# Mutating a nanobody against SH3 domain-binding glutamic acid-rich-like protein

The target was SH3 domain-binding glutamic acid-rich-like protein.

Target sequence: MVIKVYIASSTGYIAIKKHQQAVVSFLEANRISFQEVDITMLEEQRQWMYRNIPKDKQPEKGNPPPPQIFNDDHYCGDYEDFFQSKEDNTVFAFLGLSERF

Starting nanobody, numbered sequentially along the chain: QVQLVESGGGLVQAGGSLRLSCAASRYIPGIRAMAWFRRAPGKEREFVAAIEWDSGSTYYADSVKGRFTISRDHAKNTVSLQMNSLRPEDTAVYYCAIDSSYYTNGIRTKRFYWGQGTRVTVSA

Predicted starting complex, target first:
């Protein structure tokens, strides 16, 4: 079981940078092991990400923006889904994890 | 498979001292810091002390400053916690933790390792 956060280090959009940092900072603060996958440099990883986001989570136009969160091959969600899970106090279930150690 | 093994816990009178030690069973790449946490009965796990692996910089919870000292041994890849002037409120299970980070093929991997804990009981 490996939490993967797909990010883009080269984004020029401040909101995306903040969203990526919010996810990464949460994982670090809760001592959750994870991989940070920079899709700017990793074309095969970027294509895998796009193929594996559920169709009903795909935007009508363009590509889904980072961050995108997976647990192994299971799609967890994007930043909005992550934020909502924190508001609902269900973030560990959102990540597919048991309660924190 | 990495296991962290704590030792040095036990029963001690208030005002006494204990020294905890922690070692990893296998090599851990990219160690950045080692730390101690504790969990008292009915409470959430709380931070106690940390040491940055390379720099040796130390950090302490306010409740233990001046009484506890964290140290590392680079040769043995171990971390220790010297606990002096112990109080009944220091009673808890103490956990060792290791923070590692390494970069391979464009992917940054963050790993957090936890020990099983060692019990410290401080009697009045």
């Amino acid at each position: 079981m490996v939490i993967k956060v797909y990010i883009a280090s080269s984004t020029g959009y401040i909101a995306i940078k903040k969203h990526q940092q919010a996810v990464v900072s949460f994982l670090e603060a809760n001592r959750i092991s994870f991989q940070e996958v920079d899709i700017t440099m990793l074309e095969e990883q970027r294509q895998w990400m796009y193929r594996n986001i559920p169709k009903d989570k795909q935007p009508e136009k363009g590509n889904p923006p980072p961050p995108q969160i997976f647990n192994d091959d299971h799609y967890c969600g994007d930043y909005e889904d992550f934020f909502q899970s924190k508001e609902d106090n269900t973030v560990f279930a959102f990540l597919g994890l048991s309660e924190r150690f | 498979q990495v296991q962290l093994v704590e030792s040095g816990g036990g029963l001690v009178q208030a005002g006494g001292s204990l020294r905890l030690s922690c070692a990893a069973s296998r090599y851990i790449p990219g160690i950045r810091a080692m730390a101690w946490f504790r969990r008292a009965p009915g409470k959430e796990r709380e931070f106690v002390a940390a040491i940055e692996w390379d720099s040796g910089s130390t950090y302490y919870a306010d409740s233990v400053k001046g009484r506890f000292t964290i140290s590392r041994d680079h040769a043995k890849n171990t971390v220790s916690l010297q606990m002096n002037s112990l109080r009944p409120e220091d009673t808890a299970v103490y956990y060792c933790a290791i923070d590692s980070s390494y970069y391979t093929n464009g992917i940054r991997t963050k790993r957090f390792y936890w020990g099983q804990g060692t019990r410290v009981t401080v009697s009045a």

All structures and outcomes were computed rather than measured, so every statement about binding is a prediction.

Design 1. The starting nanobody was the first template, the best design so far against which a mutation was judged. Y102E replaced a CDR3 tyrosine that had no steady contact with the target. The prediction flagged a possible gain in affinity. The glutamate made no steady contact either, so the contacts did not explain the gain. Y102E was carried into the template.

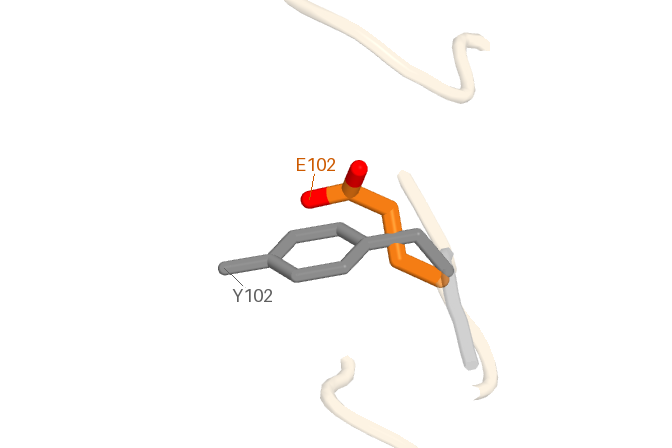
Y102E, with the old side chain in gray and the new in orange; target residues, blue in the close-ups, are too distant to appear here. Dashes in these pictures mark polar contacts in a single prediction; the text follows the consensus of the predictions, so the two can differ.

Design 2. Y103G removed a CDR3 side chain that grazed target M41. This binder was predicted to hold the target more loosely than the template did. G103 had no lasting contact, although binder R45 gained a hydrogen bond to the backbone of target F101. The ring's light touch may have mattered, or the tyrosine may have supported the shape of the loop. The template was kept.

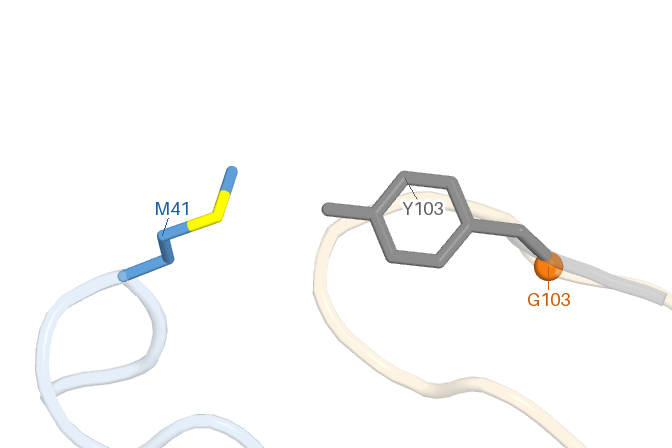
Y103G beside target M41.

Design 3. F112L changed a CDR3 phenylalanine that lay against target E28, R31, I32 and S33, with its backbone hydrogen-bonded to S33. The predicted effect on binding, judged against the template, was a large reduction. The variant could not be placed on the target with confidence, leaving its contacts unknown. Leucine is hydrophobic but lacks a broad, flat ring, which suggested that shape mattered here as well as hydrophobicity. F112 stayed.

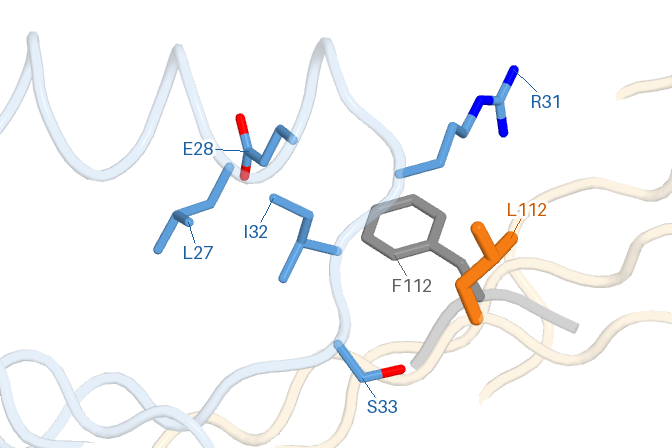
F112L among target L27, E28, R31, I32 and S33.

Design 4. F112N put a small polar amide in place of the same ring, which covered target E28 and R31 through S33. Predicted affinity was compromised relative to the template. N112 kept the backbone bond to S33, touched R31 and hydrogen-bonded to the R31 backbone, but no longer packed against E28, I32 or S33. The added bond apparently could not repay the lost packing, and the mutation was dropped.

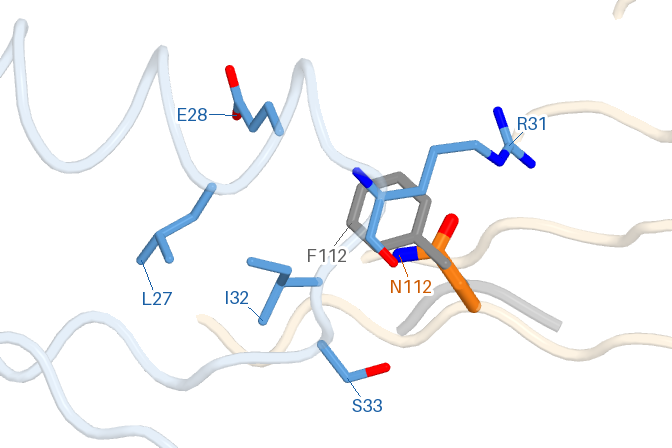
F112N among target L27, E28, R31, I32 and S33.

Design 5. I107T altered a CDR3 isoleucine resting on target Q35, V37 and L42. With I107T in place, the modelled binder appeared to underperform the template. T107 reached only Q35, and binder W114 lost its contact with target F101. Threonine branches as isoleucine does but is shorter and polar, probably a poorer match for the nonpolar V37 and L42. I107 was retained.

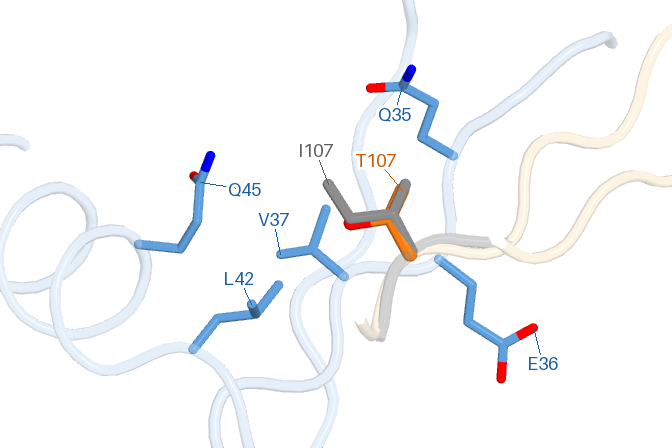
I107T with target Q35, E36, V37, L42 and Q45.

Design 6. A33R introduced a long, positive side chain at a CDR1 position with no steady target contact. It was flagged as a possible gain in predicted affinity over the template. R33 did not engage the target itself, but the backbones of binder I98 and Y113 gained hydrogen bonds to target R31. The benefit may therefore have been indirect, through a shift in how CDR3 sat. A33R joined Y102E in the template.

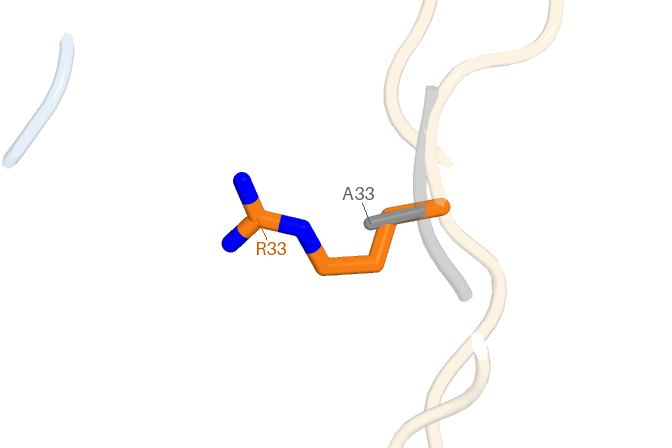
A33R, with no target residue near enough to be drawn.

Design 7. F112S exchanged the ring lying across target E28, R31, I32 and S33 for a short hydroxyl side chain. Binding was predicted to be looser than the template's. Like asparagine, serine touched R31, bonded to its backbone and kept the main-chain bond to S33, while giving up the wider packing. The bonds from binder I98 and Y113 to target R31 also disappeared, and binder R33 came near the like charge of R31. Loss of the ring was the likely common cause in the leucine, asparagine and serine variants. The template stood.

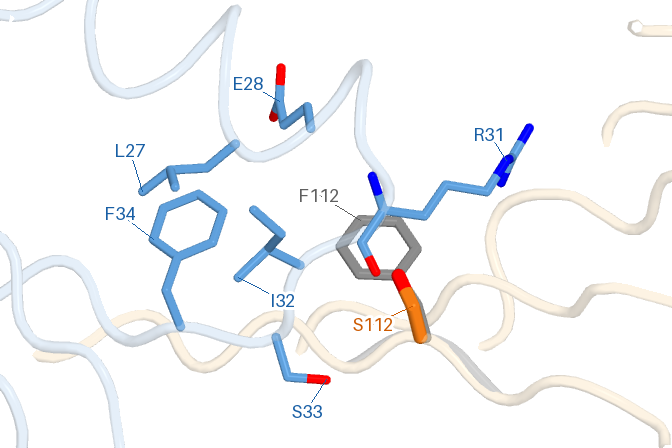
F112S among target L27, E28, R31, I32, S33 and F34.

Design 8. T109Q lengthened a CDR3 residue that leaned on target Q35 and hydrogen-bonded to it. Judged against the template, the computed effect on binding was about neutral. Q109 preserved those interactions and added a hydrogen bond to the backbone of target F34. Elsewhere, binder Y113 lost its bond to target R31, and binder R45 approached the similarly charged target R100. Either polar side chain seemed to suit Q35, with gains and losses perhaps cancelling. T109 was kept.

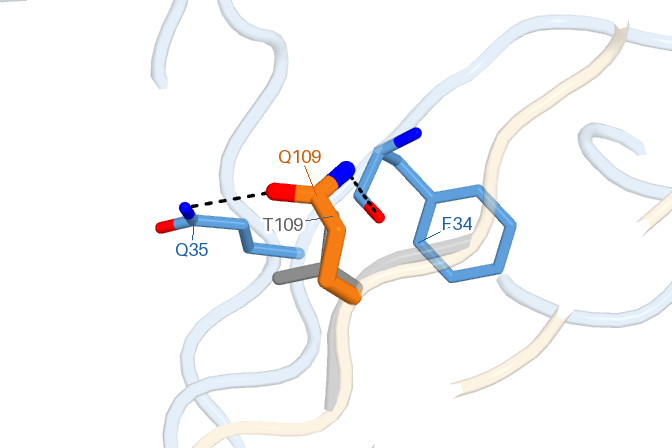
T109Q beside target F34 and Q35.

Design 9. R32Y+N105R+R111L changed CDR1 and CDR3 together. Binder R32 had no steady target contact, N105 brushed target M41 and L42, and R111 brushed target S33. Predicted affinity was classed as improved over the template. Y32 remained out of contact, R105 and L111 made the same glancing contacts as their predecessors, and binder I98 lost its backbone bond to target R31. The contacts did not account for the improvement, and no single mutation could be credited. All three entered the template.

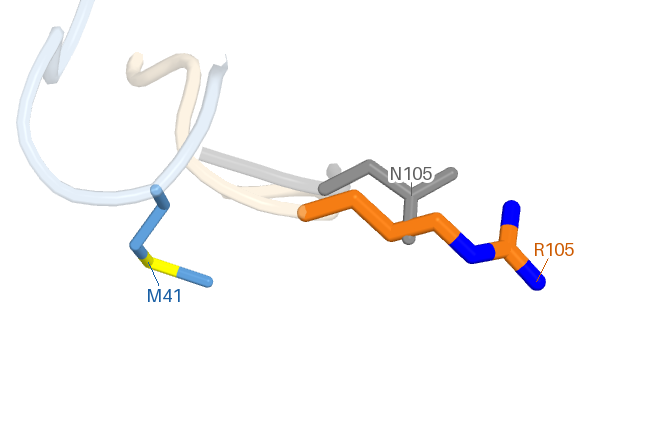
N105R beside target M41.

Design 10. D99E+R105F+Y113Q lay entirely within CDR3. D99 formed a salt bridge with target R31, R105 grazed target M41 and L42, and the Y113 backbone bonded to R31. With these mutations, the binder was expected to underperform the template. E99 kept the salt bridge and F105 settled against M41 and L42, but Q113 lost contact and binder F112 no longer reached target F34. Disturbance around R31 and F112 may have outweighed the new hydrophobic packing, although the mutations' effects could not be separated. None was kept.

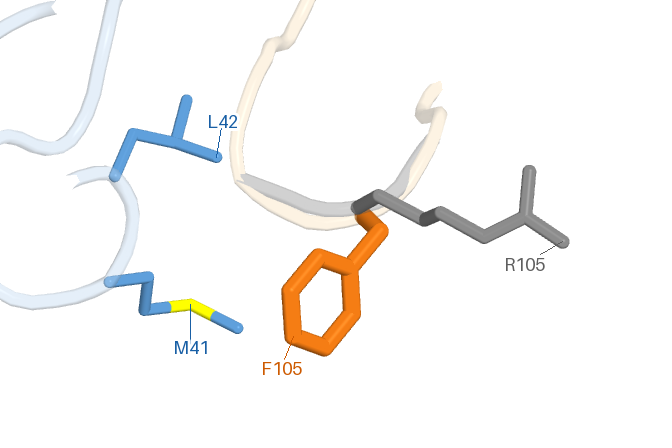
R105F beside target M41 and L42.

Design 11. D99L replaced the aspartate paired with target R31 by an uncharged side chain of similar size. The prediction flagged a possible large loss of affinity against the template. L99 made no steady contact, and binder F112 came away from target E28, S33 and F34. The salt bridge probably both attracted the target and helped seat the nearby ring. D99 stayed.

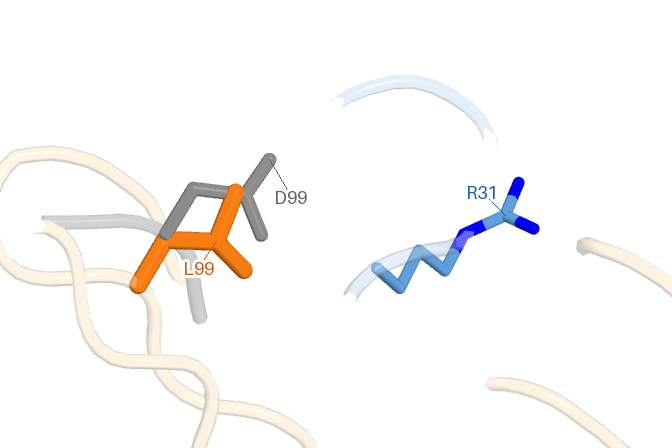
D99L beside target R31.

Design 12. R108P changed a CDR3 residue whose backbone hydrogen-bonded to that of target E36. This binder was predicted to bind far more loosely than the template. No reliable bound arrangement emerged. Proline has no backbone NH to donate and restricts the chain's angles, so it plausibly disrupted the pairing of CDR3 with the target strand. It was not adopted.

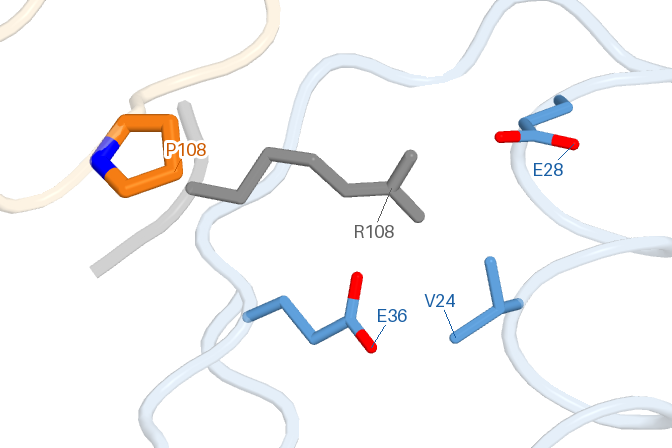
R108P laid onto the template's pose, with target V24, E28 and E36.

Design 13. D99W+L111H+F112I replaced the binder's salt-bridge partner for target R31, the leucine grazing target S33, and the ring spanning target E28 and R31 through F34. The modelled effect was a large reduction in binding relative to the template. The binder's position was too uncertain to assign contacts. The result agreed with the earlier single mutations at D99 and F112, but said nothing separate about L111H. The template was unchanged.

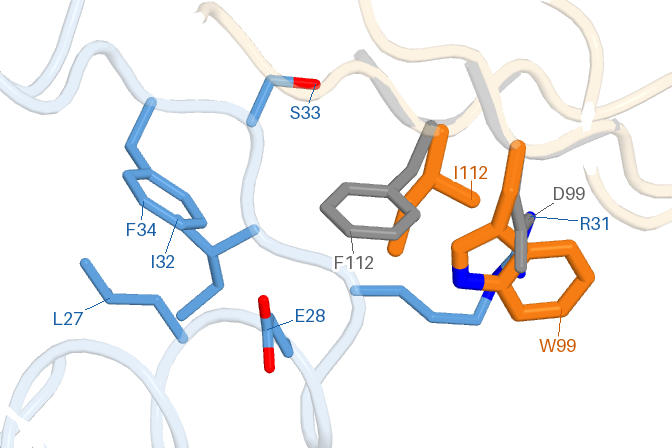
F112I+D99W laid onto the template's pose, with target L27, E28, R31, I32, S33 and F34.

Design 14. L111Y placed an aromatic side chain where leucine lightly touched target S33. Predicted affinity was compromised compared with the template. Tyrosine touched S33 just as lightly, so the contacts offered no explanation. L111 was retained.

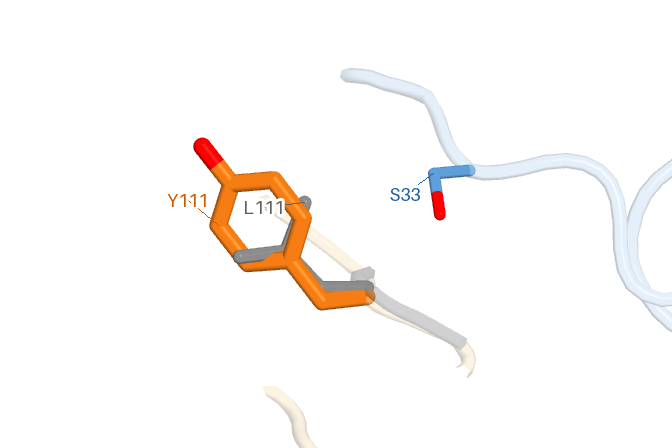
L111Y beside target S33.

Design 15. D99E+R108S+K110T altered charged residues of CDR3. D99 paired with target R31, and R108 bonded backbone to backbone with target E36. K110 lay along target E28 and F34, forming a salt bridge with the former and a main-chain hydrogen bond with the latter. With this set in place, the modelled binder appeared to fall far below the template. It could not be positioned reliably. D99E had preserved its salt bridge in design 10, which cast some suspicion on the other mutations, particularly the loss of lysine's reach and charge, but none was isolated. The set was discarded.

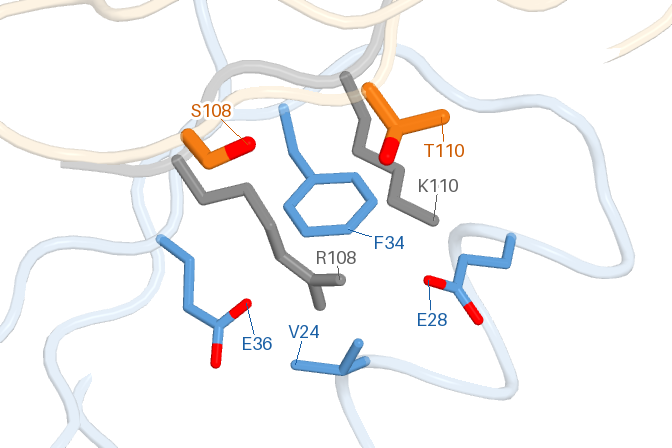
K110T+R108S laid onto the template's pose, with target V24, E28, F34 and E36.

Design 16. R105I+G106F+Y113D changed the arginine brushing target M41 and L42, a glycine whose backbone bonded to that of target D38, and the tyrosine whose backbone bonded to target R31. The prediction pointed to a possible large loss of affinity from the template. There was no trustworthy complex to inspect. Glycine permits backbone shapes that phenylalanine does not, so G106F may have distorted the loop, although either accompanying mutation could also have contributed. None was carried forward.

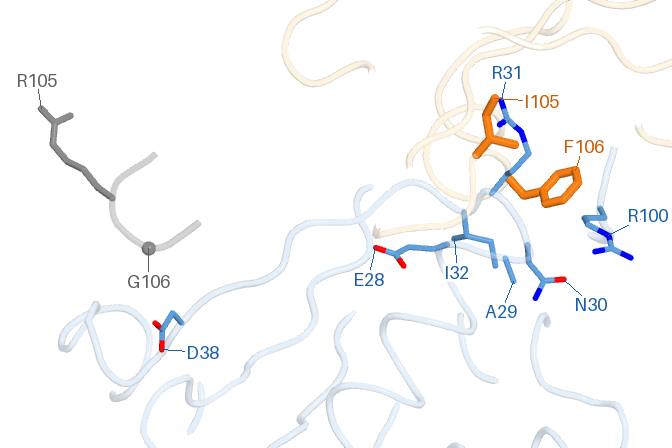
G106F+R105I laid onto the template's pose, with target E28, A29, N30, R31, I32, D38 and R100.

Design 17. Y103I+R105N+L111R replaced the tyrosine grazing target M41 and restored the starting residues at binder positions 105 and 111. R105 had skimmed target M41 and L42, and L111 target S33. Binding was predicted to be looser than the template's. I103 had no steady contact, N105 brushed only L42, and R111 still brushed S33. Binder F37 lost contact with target R31, and binder G106 lost its bond to target D38. As in design 2, removing Y103 may have unsettled the loop, but the reversions could equally have been responsible. The template was kept.

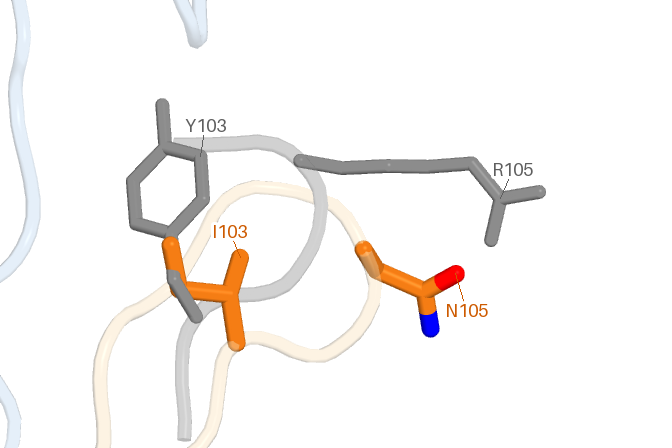
R105N+Y103I, with the old binder laid onto the new pose and no target residue near enough to be drawn.

The best binder overall was design 9, which carried R32Y+A33R+Y102E+N105R+R111L. It was predicted to bind far better than the starting nanobody, and its interface was modelled with confidence.

Final sequence: QVQLVESGGGLVQAGGSLRLSCAASRYIPGIYRMAWFRRAPGKEREFVAAIEWDSGSTYYADSVKGRFTISRDHAKNTVSLQMNSLRPEDTAVYYCAIDSSEYTRGIRTKLFYWGQGTRVTVSA

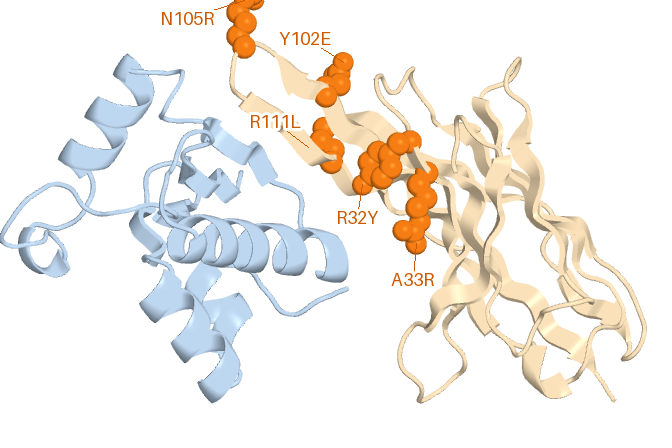
The final complex, with the target in pale blue, the binder in pale orange and side chains that differ from the start as orange spheres.

The predictions favored a binder whose CDR3 ran alongside the target strand from F34 to D38, with binder G106, R108 and K110 making backbone hydrogen bonds to target D38, E36 and F34, respectively. Along this stretch they favored hydrophobic isoleucine at 107, facing target L42, and a polar threonine or glutamine at 109, facing target Q35. The long, positive K110 complemented target E28, although it was never changed alone.

The clearest side-chain preferences surrounded target R31: an acid at binder position 99 to pair with it, and phenylalanine at 112 to cover it and its neighbors. Binder framework residues F37 and W114 also met R31, while R39, R45, Y95 and W114 met target F101, but none of these was varied.

The predictions disfavored smaller or nonaromatic residues at 112, loss of the charge at 99, threonine at 107, proline at 108, glycine at 103 and tyrosine at 111. An extra hydrogen bond or hydrophobic contact did not by itself ensure a benefit. Every predicted gain came from positions with little or no direct target contact, while the residues carrying the interface were left in place.